Designing a minibinder for AP complex subunit sigma

The target is the eukaryotic AP complex subunit sigma.

Target sequence: MGIRFVLMVNKQGQTRLAQYYEYLTLEERRALEGEIVRKCLARNEQQCSFVEHRNYKIVYRRYASLFFLVGVDNEENELAILEFIHLLVETMDRHFGNVCELDIMFHLEKAHFMLEEMVMNGCVVETSKANILAPIQLMEKAS

Starting binder sequence: ESERRRELRRMLESALAMARGYGGIEYLYAMDPVADFFDRDPPTEDEMELALEYKREAKRILNQ

Predicted starting complex, target first:
Amino acid sequence: MGIRFVLMVNKQGQTRLAQYYEYLTLEERRALEGEIVRKCLARNEQQCSFVEHRNYKIVYRRYASLFFLVGVDNEENELAILEFIHLLVETMDRHFGNVCELDIMFHLEKAHFMLEEMVMNGCVVETSKANILAPIQLMEKAS
Amino acid sequence: ESERRRELRRMLESALAMARGYGGIEYLYAMDPVADFFDRDPPTEDEMELALEYKREAKRILNQ
């Protein structure tokens, strides 16, 4: 079953990117995001990189002023999810250069495309940064 | 140039100075005020272009 959602939020708890792999209404999404963001952002960097919430395990990692929060099944391996977060950050960093919050705000469609190349139905299906980015790079050259 | 655009430019220049004098992580933290600025008042197209211009220069510096 694997990944149920991926969130990218800033230090003030504002969502910059949200991708869900299960159906939730907008109201359910807002409630869930508010609760898990409050839990994760209240923790200091010395605490462990995951927290349990309802039926989810939330694995999170800070990258400068951005927080990546990934909700997974309780059976999922946290270390594998931390590696996924690392891959996502490195892929974004390779494309944007020292990826920051503004890159996501100004290029949300590209950030979603990267996630869509990496994850299908909650499963990581692509781990090559070059393969993830190739379609984006081809579209930019064709313009 | 409006006071708002001048303030934005000042913050972008400060972040660029951090990229020149220190490095990528210091640059990223120096961009926090810019993000806060746009959260209070969403950017215009001209402001987005200005910020992206500064980002391109920061990338050049940090990828040396």

All structures and binding effects described here are computed predictions, and none has been measured.

The first mutant, Val34Ile/Met48Leu/Lys59Arg, ranks far lower than the starting design, which remains the reference. Binder positions 34 and 48 still rest against target Leu102 and Phe106, respectively. Arg59 keeps the lysine's contacts with target Phe96 and Gly97 and adds a hydrogen bond to the Phe96 backbone. These contacts do not explain so large a drop.

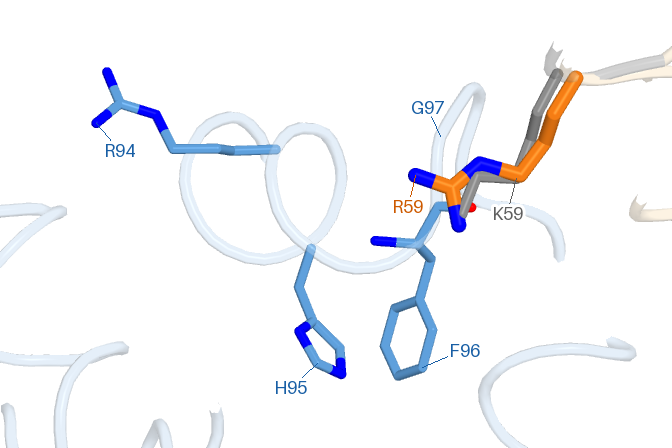
Lys59Arg near target Phe96 and Gly97, with the old side chain in gray, the new one in orange and target residues in blue. Each close-up shows one of several predicted models, with close polar atoms joined by dashes; the text follows the consensus of the predictions, so the two can differ.

Leu28Ala/Pro43Trp/Leu52Glu is predicted to be harmful. Binder Leu28 lies against target Tyr63, Ala64, Asn98 and Cys100, a patch that alanine hardly reaches. Trp43 keeps the proline's contact with target Phe106, while Glu52 trades that ring for a hydrogen bond to target His107. Lost packing at position 28 is a plausible cause, though the three effects cannot be separated.

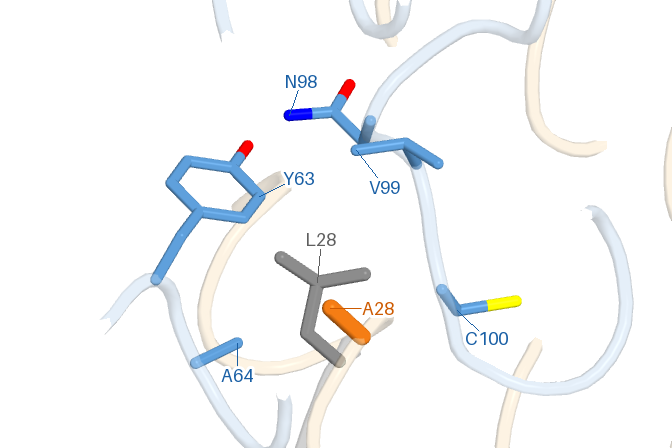
Leu28Ala beside target Tyr63, Ala64, Asn98 and Cys100.

Asp32Ser/Asp36Gln/Met48Arg ranks higher and becomes the reference. In the binder's second helix, Ser32 gives up a salt bridge to target Lys11 and a hydrogen bond to Ser65, while Gln36 preserves the bond to target Gln12. In the third helix, Arg48 still touches target Phe106 and also bonds to its backbone. Binder Tyr29 gains a hydrogen bond to target Arg62. The new bonds may help, as may shedding negative charge near target Glu101.

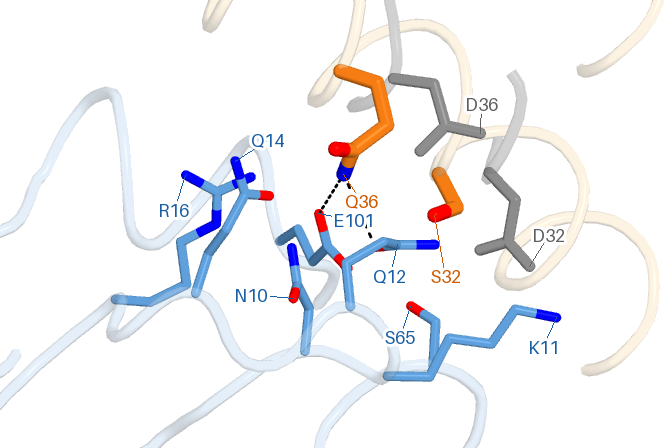
Asp36Gln and Asp32Ser with target Lys11, Gln12, Ser65 and Glu101.

The prediction for Tyr29Phe/Ser32Ala/Gln36Lys is strongly deleterious. Lacking a hydroxyl, binder Phe29 keeps its contact with target Ala64 but loses the hydrogen bond to Arg62 and the packing against Ser65. Lys36 lets go of target Gln12, and Ala32 makes only glancing contact, as the serine did. The missing hydrogen bonds are a likely cost.

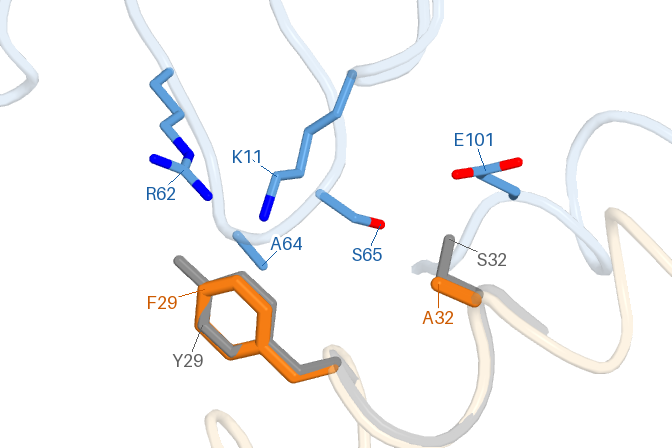
Tyr29Phe and Ser32Ala near target Arg62, Ala64, Ser65 and Glu101.

Tyr27Val, a single mutation in the second helix, ranks lower. The tyrosine only grazes target Asn98, and valine has no lasting contact. Farther away, binder Ala51 loses target Phe106 and binder Lys59 loses target Phe96, while other contacts form. The ring may therefore matter indirectly, through how the helices sit.

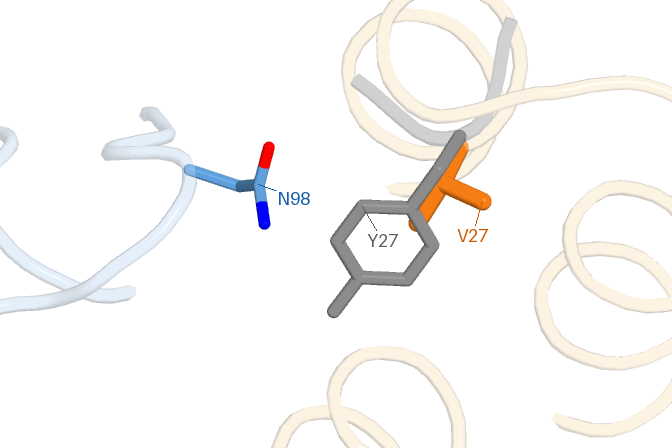
Tyr27Val beside target Asn98.

Gly24His/Ile25Val/Asp39Phe is predicted to be very harmful. Binder His24 gains a hydrogen bond to target Asn98, and position 25 stays off the target. Phe39 lies against target Gln14 and Arg16, where the aspartate made a hydrogen bond and a salt bridge. A nonpolar ring is probably a poor substitute for a carboxylate beside these polar partners.

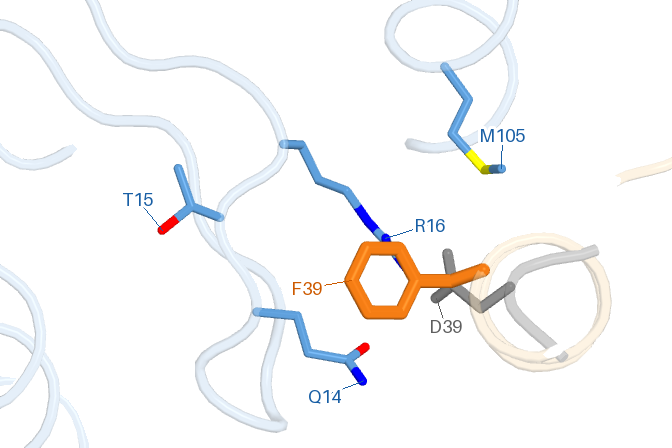
Asp39Phe with target Gln14 and Arg16.

Lys55Met is predicted to be beneficial and is carried into the reference. The lysine, in the third helix, bonded to the backbone of target Gly97 and Asn98 and formed a salt bridge with Asp103. Methionine instead nestles against target Leu102, Asp103 and Phe106. Burying a charge means stripping away its water, so a flexible nonpolar chain may suit this largely hydrophobic spot better despite the lost bonds.

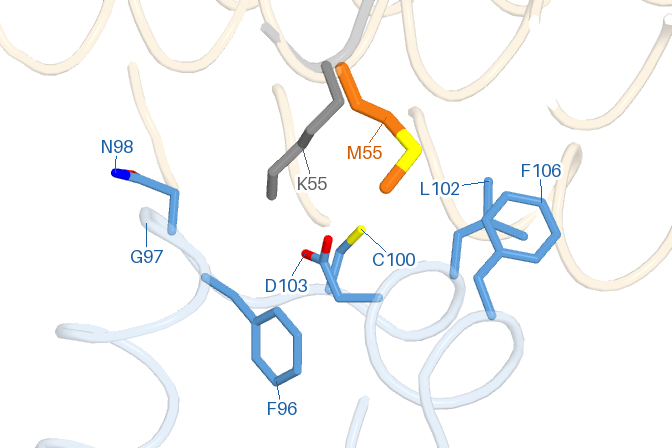
Lys55Met among target Gly97, Asn98, Leu102, Asp103 and Phe106.

Leu52Gln comes out neutral in the prediction and is not kept. Both side chains lean on target Phe106, which suggests that this contact does not require a fully hydrophobic residue.

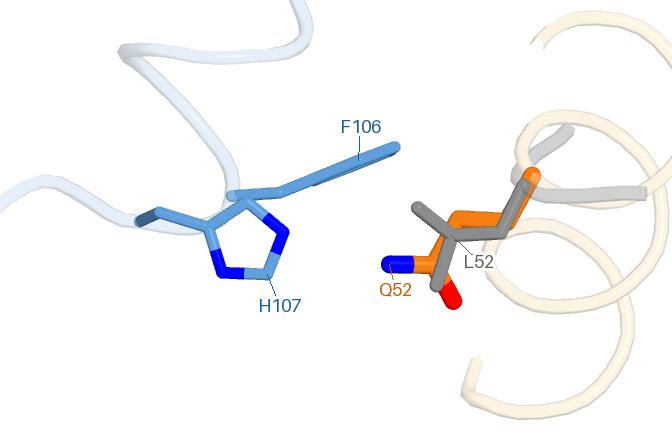
Leu52Gln beside target Phe106 and His107.

With Pro43Leu, the design ranks lower. Proline, in the loop between the binder's second and third helices, only skims target Phe106 in the reference, whereas leucine packs against it. The added contact does not explain the decline, but proline's rigid backbone may help shape the loop.

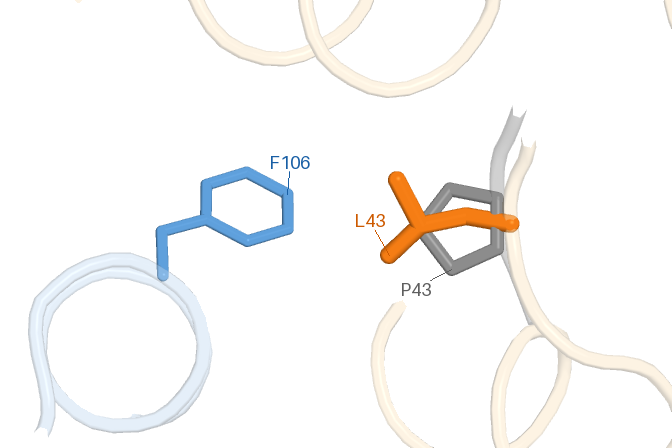
Pro43Leu near target Phe106.

Gln36Asp/Arg48Met/Lys59Arg ranks far lower. In the reference, binder Gln36 touches target Gln12, Arg48 touches target Phe106, and Lys59 bonds to the target's Phe96 backbone and pairs with Asp103. The mutant cannot be placed reliably on the target, so its contacts are unknown. It undoes two mutations adopted earlier and repeats Lys59Arg, and any of these could contribute.

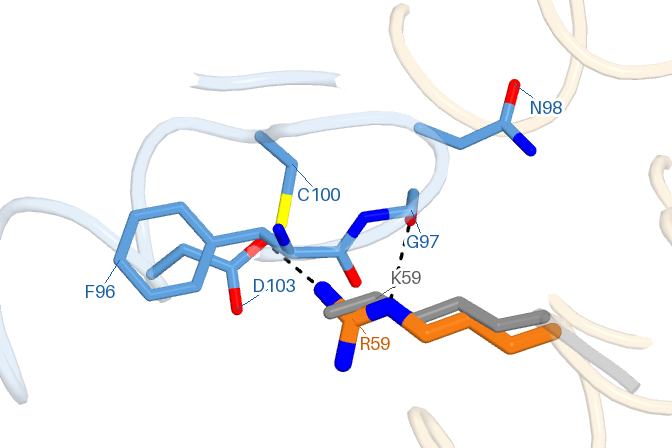
Lys59Arg with target Phe96, Gly97 and Asp103.

On its own, Leu28Tyr is predicted to be strongly deleterious. The tyrosine keeps the leucine's contacts with target Ala64 and Cys100 and adds a hydrogen bond to Asn98, but loses Tyr63. Binder Met31 also parts from target Cys100. The bulky, rigid ring may disturb the local fit by more than a hydrogen bond can repay.

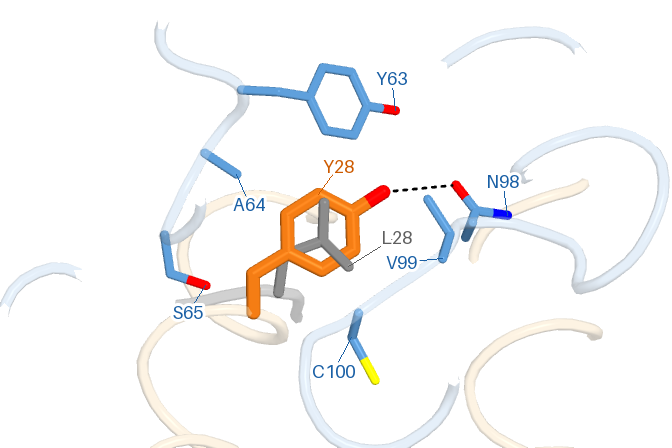
Leu28Tyr among target Tyr63, Ala64, Asn98 and Cys100.

Leu28Lys/Pro33Glu/Leu52Glu is predicted to be helpful, and all three mutations enter the reference. Binder Lys28 lies along target Ala64 and Asn98, giving up the leucine's contacts with Tyr63 and Cys100. Glu52 stays against target Phe106 and adds a hydrogen bond to His107. Position 33 has no stable target contact either way, though removing a proline may steady the second helix. Leu52Glu also appeared in a lower-ranking mutant, so its bond does not guarantee a gain.

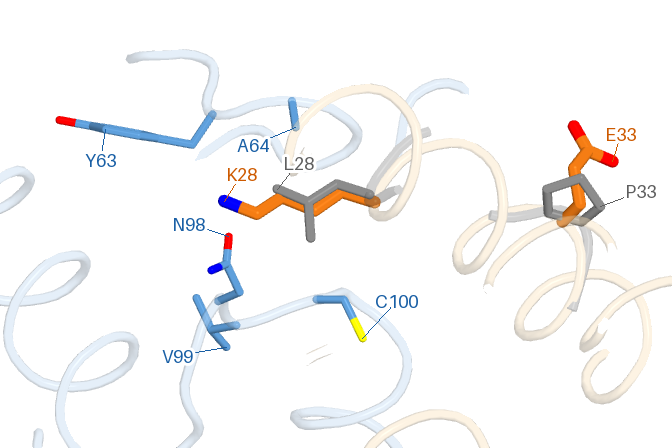
Leu28Lys and Pro33Glu, shown with target Tyr63, Ala64, Asn98 and Cys100.

Gly21Asn is predicted to be harmless but brings no gain, leaving the reference unchanged. Neither residue at this position in the binder's first helix engages the target, which fits the outcome.

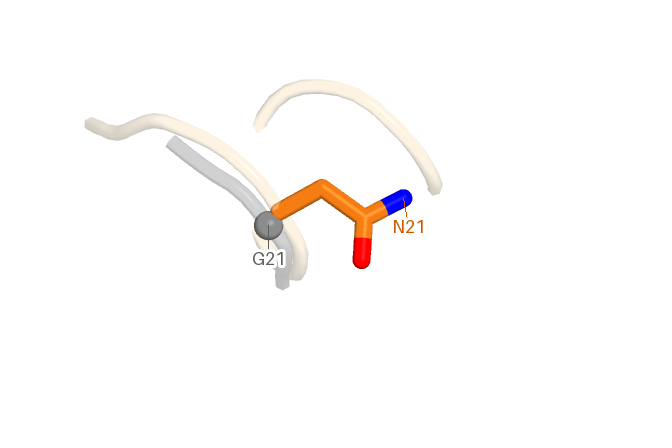
Gly21Asn, with no target residue close enough to draw.

Ile25Tyr/Tyr27Met/Ala51Gln ranks lower. Binder Tyr25 newly reaches target Ala64, and Gln51 touches target Leu102 as well as Phe106. However, binder positions 27 and 31 both lose target Cys100, and Arg48 loses its bond to the target's Phe106 backbone. Together with Tyr27Val, this suggests that the tyrosine at 27 is worth keeping.

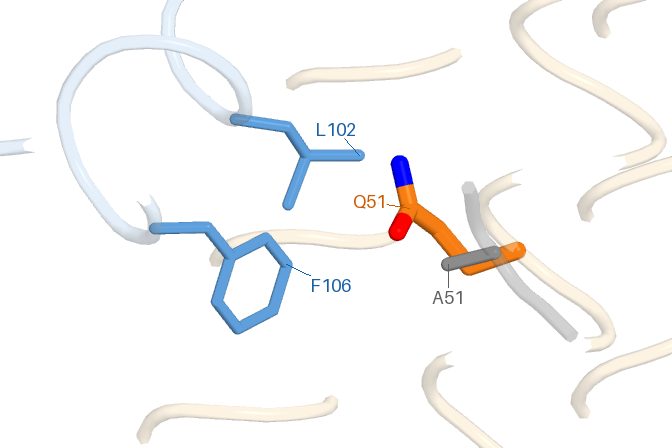
Ala51Gln beside target Leu102 and Phe106.

For Ile25Glu/Ser32Asp/Arg48Leu, the predicted effect is very harmful. Binder Ser32 hydrogen-bonds to target Glu101 in the current reference, and aspartate replaces that bond with a like charge close by. Leu48 still meets target Phe106, but its side chain cannot bond to the backbone, while Glu25 merely brushes target Ala64. Charge repulsion and the lost bonds probably share the blame.

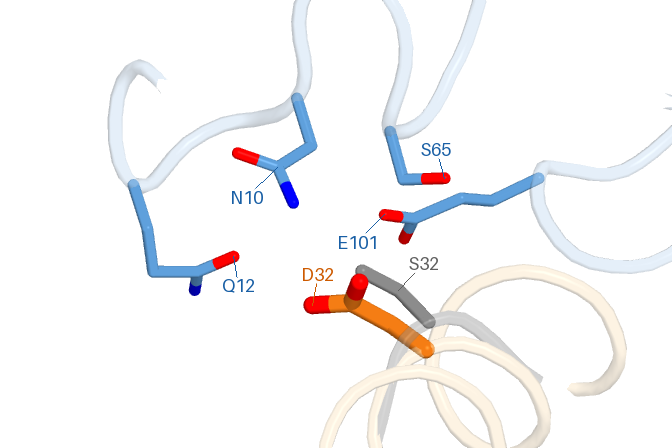
Ser32Asp near target Asn10, Gln12, Ser65 and Glu101.

Val34Met/Ala35Val/Asn63Thr is predicted to be deleterious. Binder Met34 stays on target Leu102, and Val35 extends the alanine's contact with target Glu101 to Leu102 and Met105. Thr63 loses the asparagine's hydrogen bond to target Asn98, and target Gln14 switches its bond from binder Asp39 to Gln36. The lost bond or crowding by the larger side chains may outweigh the added packing.

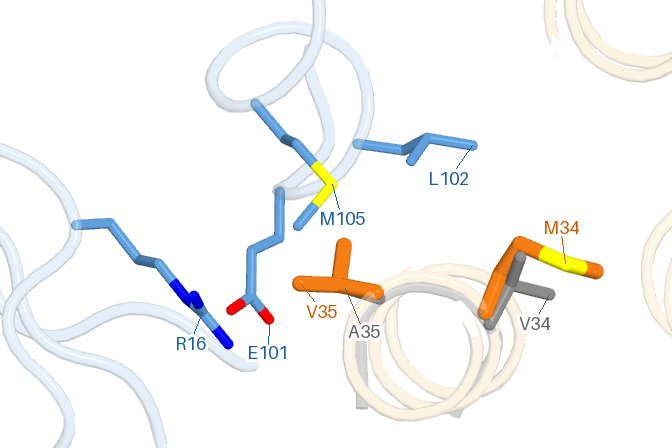
Ala35Val and Val34Met with target Glu101, Leu102 and Met105.

The best design overall carries Leu28Lys/Asp32Ser/Pro33Glu/Asp36Gln/Met48Arg/Leu52Glu/Lys55Met. It ranks far higher than the start, and its interface is predicted with confidence.

Final binder sequence: ESERRRELRRMLESALAMARGYGGIEYKYAMSEVAQFFDRDPPTEDERELAEEYMREAKRILNQ

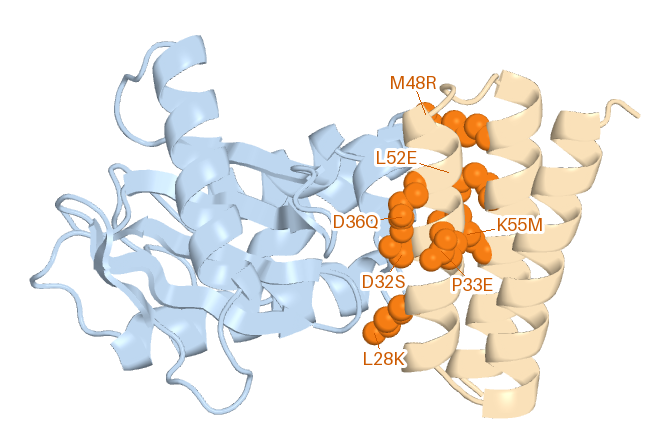
The final complex, with the target in pale blue, the binder in pale orange and the side chains that differ from the start as orange spheres.

Against this target, the predictions favor a binder whose second and third helices cover the hydrophobic patch of target Leu102, Met105 and Phe106. Binder Val34, Phe38, Ala51 and Met55 supply that cover, and methionine at 55 is the only gain traced to a single mutation. At the edge of the patch, the favored side chains both pack and hydrogen-bond: binder Arg48 reaches the target's Phe106 backbone, and Glu52 reaches target His107.

Around this core, the predictions favor matched polar partners, although the evidence comes from combined mutations. Binder Tyr29 pairs with target Arg62, a small neutral Ser32 with target Glu101, Gln36 with target Gln12, and an acidic Asp39 with target Gln14 and Arg16. Binder Lys59 meets target Phe96 and Asp103, and Asn63 meets target Asn98. The higher-ranking binders also keep tyrosine at 27, a long, flexible chain at 28 and proline at 43.

The predictions argue against tyrosine at binder position 28, valine at 27 and leucine at 43. Less directly, they disfavor an acid at 32, arginine at 59, and nonpolar replacements at 29, 39 or 48. Extra contact alone is a poor guide, since several mutants touch new target residues and still rank lower.